Client: The target is the gamma-butyrobetaine hydroxylase-like N-terminal domain-containing protein from Chloroflexota.

Target sequence: MMNNYLVPVSFLLDEEKRQLILTWSDEHESLHNWETLRWACPCAWCAGEGGQPGMLQSRQSLTSEETTLDNLQPVGRYGLTPIWEDGHKTGIYTFEKLRAMCECDECKKNASQAERYPKR

Starting minibinder: NPSKRRFHAELMFLYILNLKDQGFSKKEILAKVERFMKKLRKDISEEEYEEAMKAFIEFLKNLQ

Backbone model:
Amino acid sequence: MMNNYLVPVSFLLDEEKRQLILTWSDEHESLHNWETLRWACPCAWCAGEGGQPGMLQSRQSLTSEETTLDNLQPVGRYGLTPIWEDGHKTGIYTFEKLRAMCECDECKKNASQAERYPKR
Amino acid sequence: NPSKRRFHAELMFLYILNLKDQGFSKKEILAKVERFMKKLRKDISEEEYEEAMKAFIEFLKNLQ
Repeated sequence: MMNNYLVPVSFLLDEEKRQLILTWSDEHESLHNWETLRWACPCAWCAGEGGQPGMLQSRQSLTSEETTLDNLQPVGRYGLTPIWEDGHKTGIYTFEKLRAMCECDECKKNASQAERYPKR
Repeated sequence: NPSKRRFHAELMFLYILNLKDQGFSKKEILAKVERFMKKLRKDISEEEYEEAMKAFIEFLKNLQ
């Protein structure tokens, strides 16, 4: 694509599959399981900051409320904040991070191949 | 299915601003917006589609 800056243009919350589907400016549809997304929350509480471990690092599991995605809000022109059923809304996921986290079959296949074989 | 769908015009407004910053003309931006809205038309009511398109056109007219 000639577009150097990919942005989401719409989203869909699939409550049955518990998936977020983002449609991007290059027409790609990225897939994000709600639980996987919550585990990846980059906020200081969840992920840690300044040498402090994040609160999710010691967790064995998350509750339904912690992993139920209610909404998304844009932050500036660079990211989205998920709004979770437990009231958590402090994680700012950059568009770049979200695009890299896509769980569709093609993106998973491409990531696995790239990680496996750096050229000798 | 309307219960699974969240149309948020705010993302489209951000897309419009992004395209303007990249130097696309208002006509080019409208064409790109229409392309995505055509895909969404199946998932939203005719009234929602028309109201959204009117809002995007008005936003483009007022954009410097």

Consultant: Every structure and outcome here is a computed prediction, not a measurement.

Client: The first trial combines S3G, in a binder loop, with N18M, in its first helix. Ser3 only grazes target Glu15, and Asn18 only brushes target Tyr5 and Val7. What happens?

Consultant: Predicted affinity increases, making this the current lead. Met18 packs against target Val7 and Arg77, while Gly3 hardly touches anything. A longer, nonpolar side chain plausibly fills that space better, though the two replacements aren't separated.

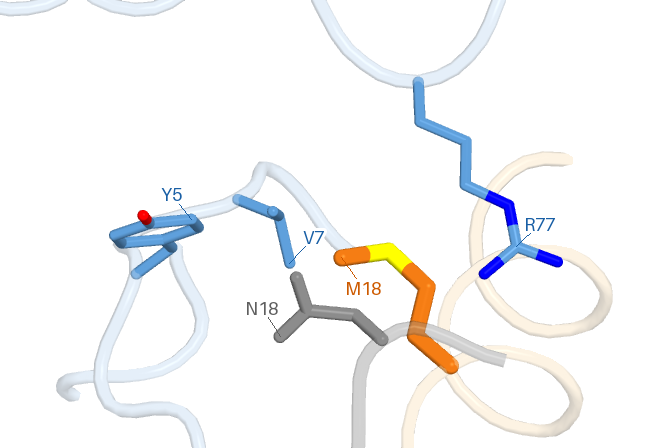
N18M beside target Tyr5, Val7 and Arg77, with the old side chain gray, the new one orange and target residues blue. Each close-up shows one of several predicted models, with close polar atoms joined by dashes; the text follows the consensus of the predictions, so the two can differ.

Client: What about R5P, in the binder's strand? Arg5 forms a salt bridge with target Asp14 and sits near the like-charged Lys17.

Consultant: It is predicted to diminish binding. Pro5 rests on target Leu12, but the bridge disappears, as does binder Lys4's backbone hydrogen bond to target Glu15. Proline's rigid ring probably suits this strand poorly.

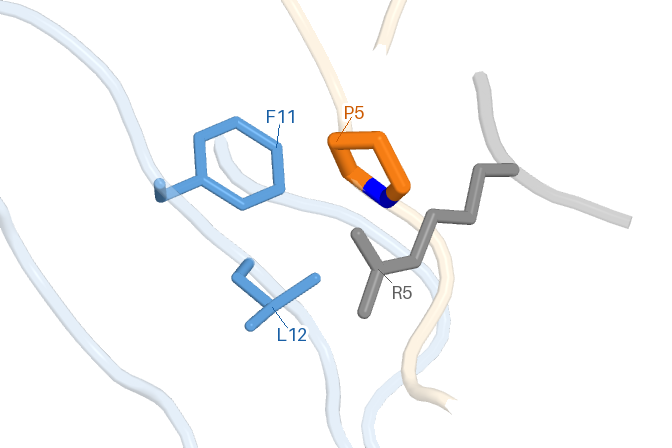
R5P near target Phe11 and Leu12, with the old binder overlaid on the new pose.

Client: And Y15S with F36Y? Tyr15, in the first helix, covers target Val7, Val9 and Ser25. Phe36, in the second, touches target Val9, Thr23, Trp24, Ser25 and Glu27.

Consultant: Predicted affinity decreases sharply. Ser15 reaches only Val9, and Tyr36 gains a hydrogen bond to Ser25's backbone but leaves Thr23 and Trp24. Reduced packing at either position could be responsible.

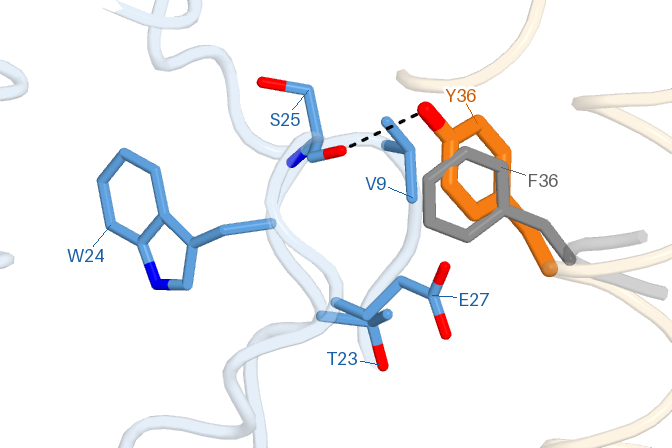
F36Y with target Val9, Thr23, Trp24, Ser25 and Glu27.

Client: Next come K4R and L11M. Lys4, in a loop, has that backbone bond to target Glu15. Leu11, in the first helix, nestles among target Pro8, Val9, Ser10, Phe11, Pro74 and Leu80.

Consultant: The pair is predicted to diminish binding. Arg4 keeps the bond, while Met11 loses Ser10 and Pro74. Unbranched methionine may fit this mostly hydrophobic pocket less well, although the arginine could also contribute.

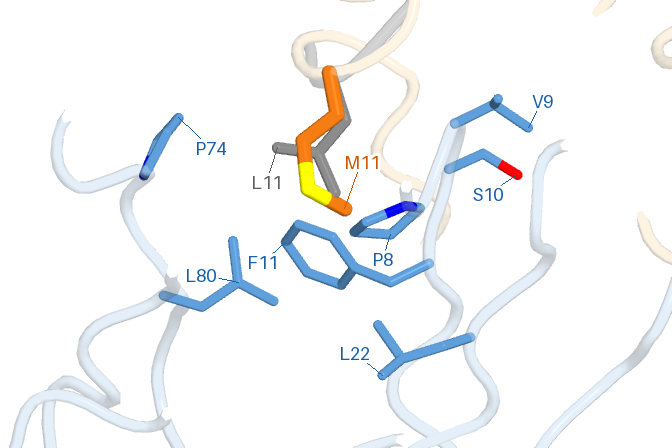
L11M among target Pro8, Val9, Ser10, Phe11, Pro74 and Leu80.

Client: Suppose F36Y, at the ring lying across target Val9 and Ser25, comes with R6E. In the strand, Arg6 packs on target Leu13, bonds to the backbones of Leu13 and Asp70, and pairs with Glu15.

Consultant: Predicted affinity decreases. Glu6 retains only the backbone bond to Leu13, and Tyr36 behaves as before. Putting a negative charge near Glu15 is a plausible cost, but the tyrosine may share the blame.

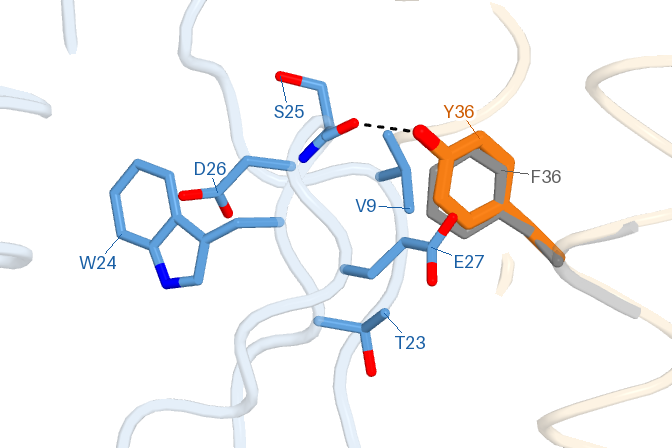
F36Y alongside target Val9 and Thr23 through Glu27.

Client: How do L11V and M18F fare? Leu11 fills its pocket, and Met18 lies against target Val7 and Arg77.

Consultant: Predicted affinity is essentially unchanged, so the current lead stays. Val11 no longer reaches target Pro74 or Leu80, and Phe18 rests on target Tyr5 instead. Binder Leu14 picks up Pro74, perhaps compensating for the smaller valine.

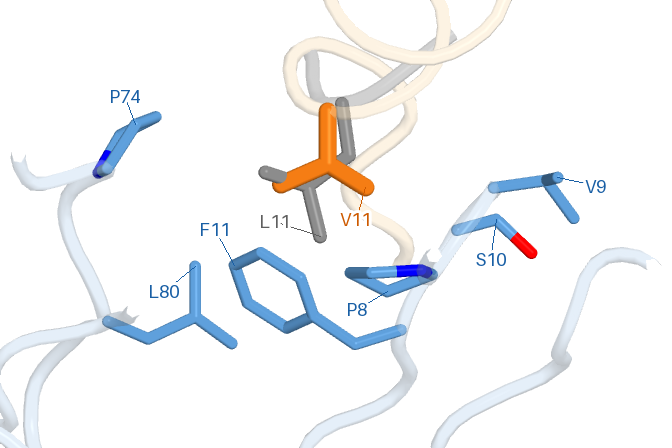
L11V with target Pro8 through Phe11, Pro74 and Leu80.

Client: What does F36H do alone? Phe36 spans target Val9, Thr23, Trp24, Ser25 and Glu27.

Consultant: This replacement is predicted to boost binding and joins the current lead. His36 touches only Val9, Ser25 and Glu27, so added contact doesn't explain the gain. A smaller, polar ring may suit this partly polar surface.

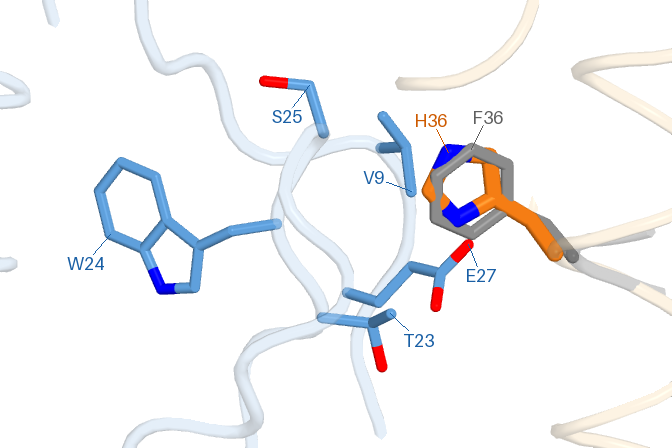
F36H against target Val9, Thr23, Trp24, Ser25 and Glu27.

Client: Now H36Y with L40F, both in the second helix. His36 sits on target Val9, Ser25 and Glu27, while Leu40 just skims target Ser10, Thr23 and Glu29.

Consultant: There is a large decrease in predicted affinity. Tyr36 bonds to the backbones of target Trp24 and Ser25, and Phe40 packs on Ser10. However, binder Arg6 loses its backbone bond to target Leu13 and its bridge to Glu15. Two bulkier side chains may unsettle the strand's fit.

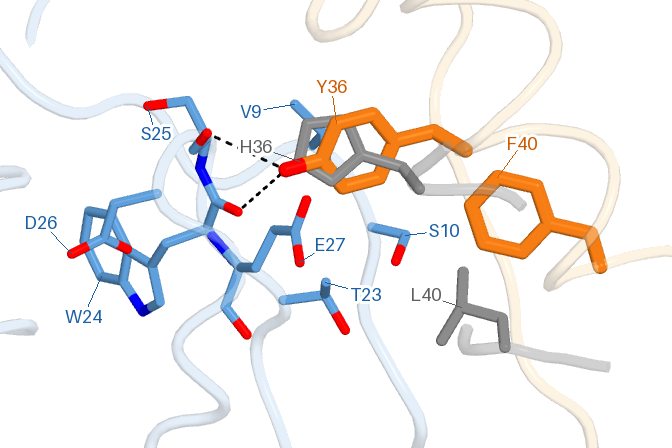
H36Y and L40F near target Val9, Ser10 and Thr23 through Glu27.

Client: Back in the strand, what about R5Y and F7R? Arg5 pairs with target Asp14, and Phe7 lies over target Ser10 and Leu12.

Consultant: Together they are predicted to diminish binding greatly. Tyr5 packs on Leu12 and Asp14 without a salt bridge, while Arg7 touches Leu12 and hydrogen-bonds to target Ser10 and Thr23. Those bonds apparently cannot make up for losing the charge at one position and the ring at the other.

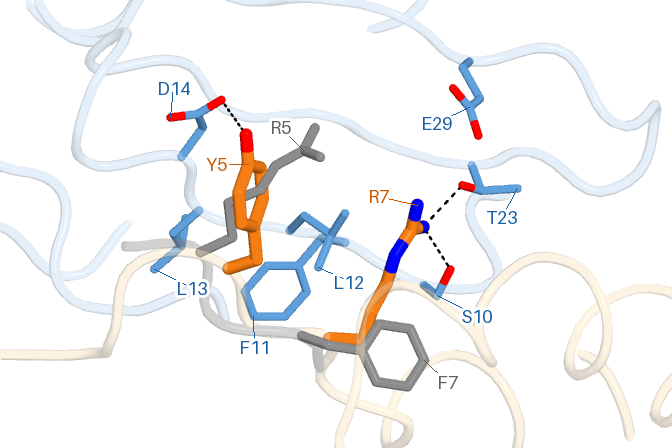
F7R and R5Y with target Ser10 through Asp14, Thr23 and Glu29.

Client: Is R5P any different with His36 in place? Arg5 still packs and pairs with target Asp14.

Consultant: Predicted affinity decreases steeply this time. Pro5 touches target Leu12 and Asp14, but the bridge is gone, and binder Arg6 loses a bond to target Leu69's backbone. Proline lacks both a charge and a backbone NH, and either may matter.

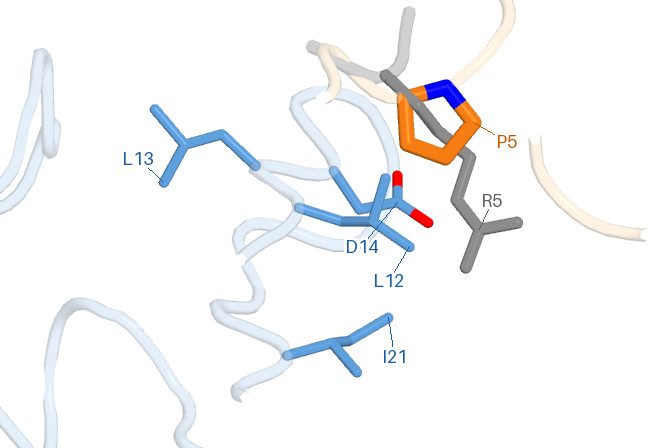
R5P beside target Leu12, Leu13, Asp14 and Ile21.

Client: Another trial joins R6M and F7H. Arg6 engages target Leu13, Glu15 and the backbones of Leu69 and Asp70, while Phe7 covers target Ser10 and Leu12.

Consultant: These are predicted to diminish binding. Met6 packs on target Phe11 and Leu12, and His7 takes over binder His8's backbone bond to Phe11. The strand seems to slip by one residue, giving up arginine's polar contacts.

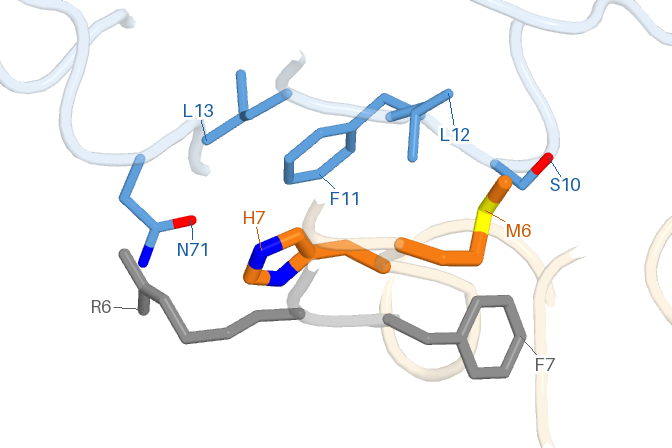
R6M and F7H near target Ser10 through Leu13 and Asn71, with the old binder superimposed on the new pose.

Client: And E10I? Glu10, in the first helix, has no lasting contact with the target.

Consultant: Predicted affinity decreases. Ile10 and binder Leu14 both reach target Pro74, but binder Leu11 loses it, and Phe7 leaves target Ser10. The added hydrophobic contact may simply displace existing ones.

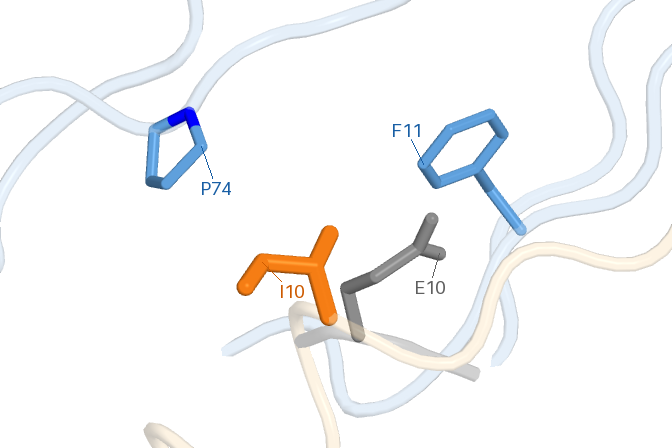
E10I next to target Phe11 and Pro74.

Client: How about R6Y with L14M? Arg6 links target Leu13, Glu15, Leu69 and Asp70, and Leu14, in the first helix, leans on target Arg77.

Consultant: They are predicted to diminish binding severely. The binder shifts: Tyr6 bonds to target Phe11's backbone and packs on Phe11 and Leu13, while Met14 reaches Arg77 and target Phe95. Binder Phe7 loses target Ser10 and Leu12. Disturbed strand pairing is a likely cause, though neither replacement is isolated.

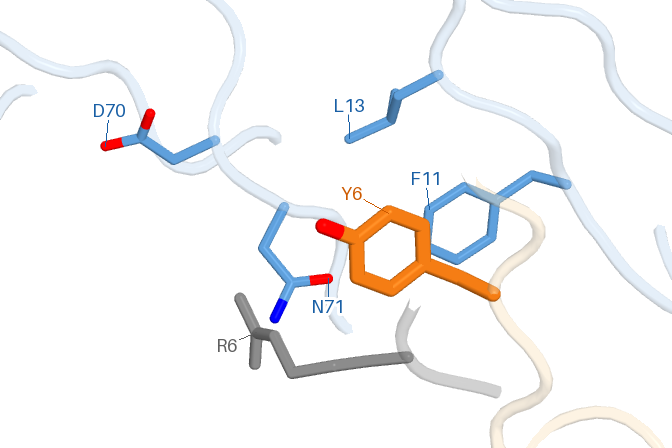
R6Y with target Phe11, Leu13, Asp70 and Asn71, the old binder laid over the new pose.

Client: What happens with L11D and Y15I? Leu11 occupies the pocket by target Phe11 and Leu80, and Tyr15 covers target Val7, Val9 and Ser25.

Consultant: Predicted affinity decreases drastically, and no reliable binding arrangement emerges, so new contacts can't be described. Burying a charge among hydrophobic residues is generally costly, and losing the tyrosine ring may add to that.

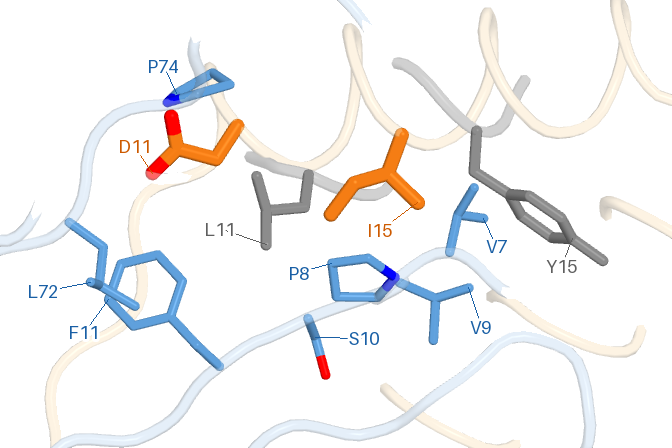
L11D and Y15I with target Val7 through Phe11, Leu72 and Pro74.

Client: Take F7Q with I44G. Phe7 rests on target Ser10 and Leu12, and Ile44, in a loop, only grazes that leucine.

Consultant: A large decrease in predicted affinity follows. The binder moves, Gln7 lands on target Phe11 and Asn71, and Gly44 makes no consistent contact. Binder Arg6 also lets go of target Leu13. Nonpolar cover over Leu12 may help hold the strand in place.

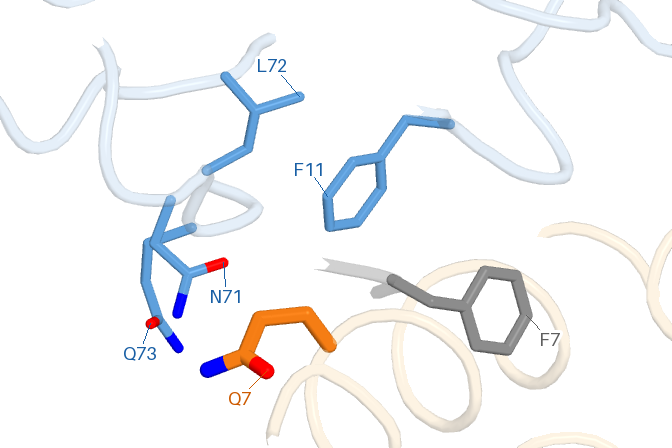
F7Q near target Phe11, Asn71, Leu72 and Gln73, with the old binder overlaid on the new pose.

Client: What does L40F do by itself? Leu40 makes only glancing contact with target Ser10, Thr23 and Glu29.

Consultant: It is predicted to diminish binding, even though Phe40 packs on Ser10 and Thr23. The contacts offer no clear reason, but the ring may be too bulky here.

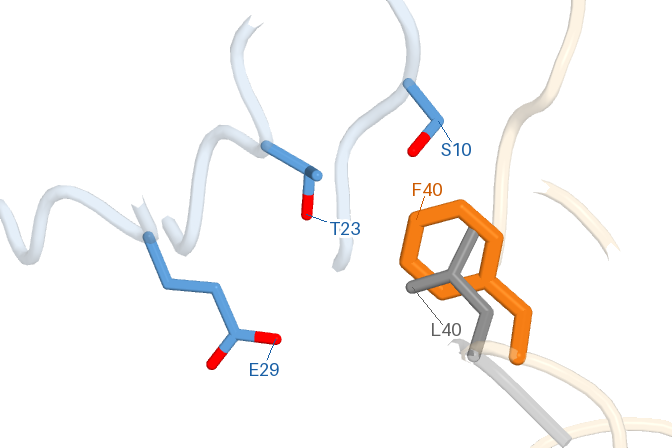
L40F facing target Ser10, Thr23 and Glu29.

Client: And H8S with D43Y? His8, in the strand, packs on target Phe11 and bonds to its backbone. Asp43, in the second helix, sits near the like-charged target Glu29.

Consultant: Predicted affinity increases, and both enter the current lead. Ser8 preserves the Phe11 contacts. Tyr43 packs on target Leu12 and Glu29 and hydrogen-bonds to the latter, which also gains a salt bridge from binder Lys42. Turning repulsion into attraction probably helps, though the serine's share is unknown.

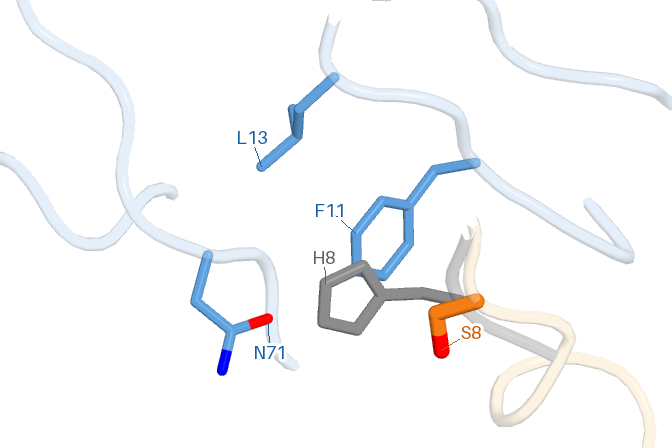
H8S beside target Phe11, Leu13 and Asn71.

Client: What about R35K, in the second helix? Arg35 forms a salt bridge with target Glu27.

Consultant: Predicted affinity holds about steady, and the current lead keeps its arginine. Lys35 makes the same bridge, suggesting either positive side chain serves. Binder Arg5's bridge to target Asp14 also drops out, so it may not be essential.

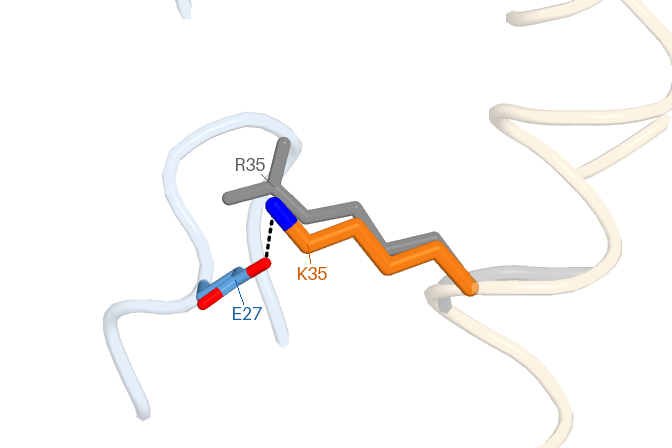
R35K opposite target Glu27.

Client: How do L11A and M12A fare? Leu11 fills its pocket, while Met12, beside it in the helix, packs on target Val9 and shares a backbone bond with it.

Consultant: The pair is predicted to diminish binding substantially. Ala11 touches only target Pro8 and Val9, and Ala12 keeps the bond without the packing. Two methyl groups probably leave too much of this surface uncovered.

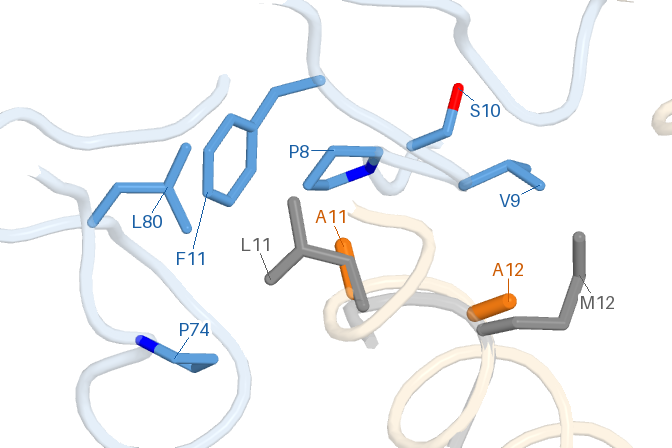
L11A and M12A with target Pro8 through Phe11, Pro74 and Leu80.

Client: Which design comes out best overall?

Consultant: The one carrying S3G, H8S, N18M, F36H and D43Y. Its predicted affinity is far above the starting design's, and its interface is modelled with confidence.

Final sequence: NPGKRRFSAELMFLYILMLKDQGFSKKEILAKVERHMKKLRKYISEEEYEEAMKAFIEFLKNLQ

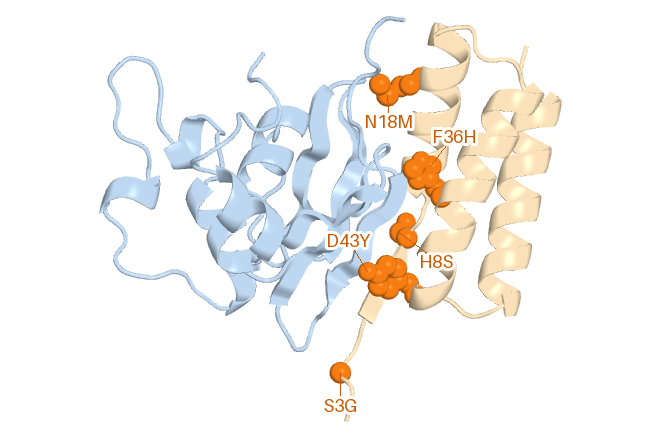
The final complex, with the target pale blue, the binder pale orange and side chains that differ from the start as orange spheres.

Client: So what does this target want from a binder?

Consultant: The predictions favor a strand whose backbone pairs with target Phe11, Leu13 and Glu15. Along it, they prefer arginine at binder positions 5 and 6, near the target's acidic residues, and phenylalanine at 7, over target Leu12. A small serine suffices at 8.

In the first helix, they favor a branched hydrophobic residue at 11 for the pocket around target Val9 and Phe11, supported by Met12, Tyr15 and a sizeable nonpolar residue at 18. In the second, they favor histidine at 36, tyrosine at 43 and positive side chains facing target Glu27 and Glu29.

They disfavor proline at 5, isoleucine at 10 and phenylalanine at 40. With less certainty, because those replacements come in pairs, they also argue against tyrosine at 36, a charged or tiny residue at 11, and removing Arg6, Phe7 or Tyr15. Extra contacts alone don't reliably raise predicted affinity, especially when the strand pairing slips.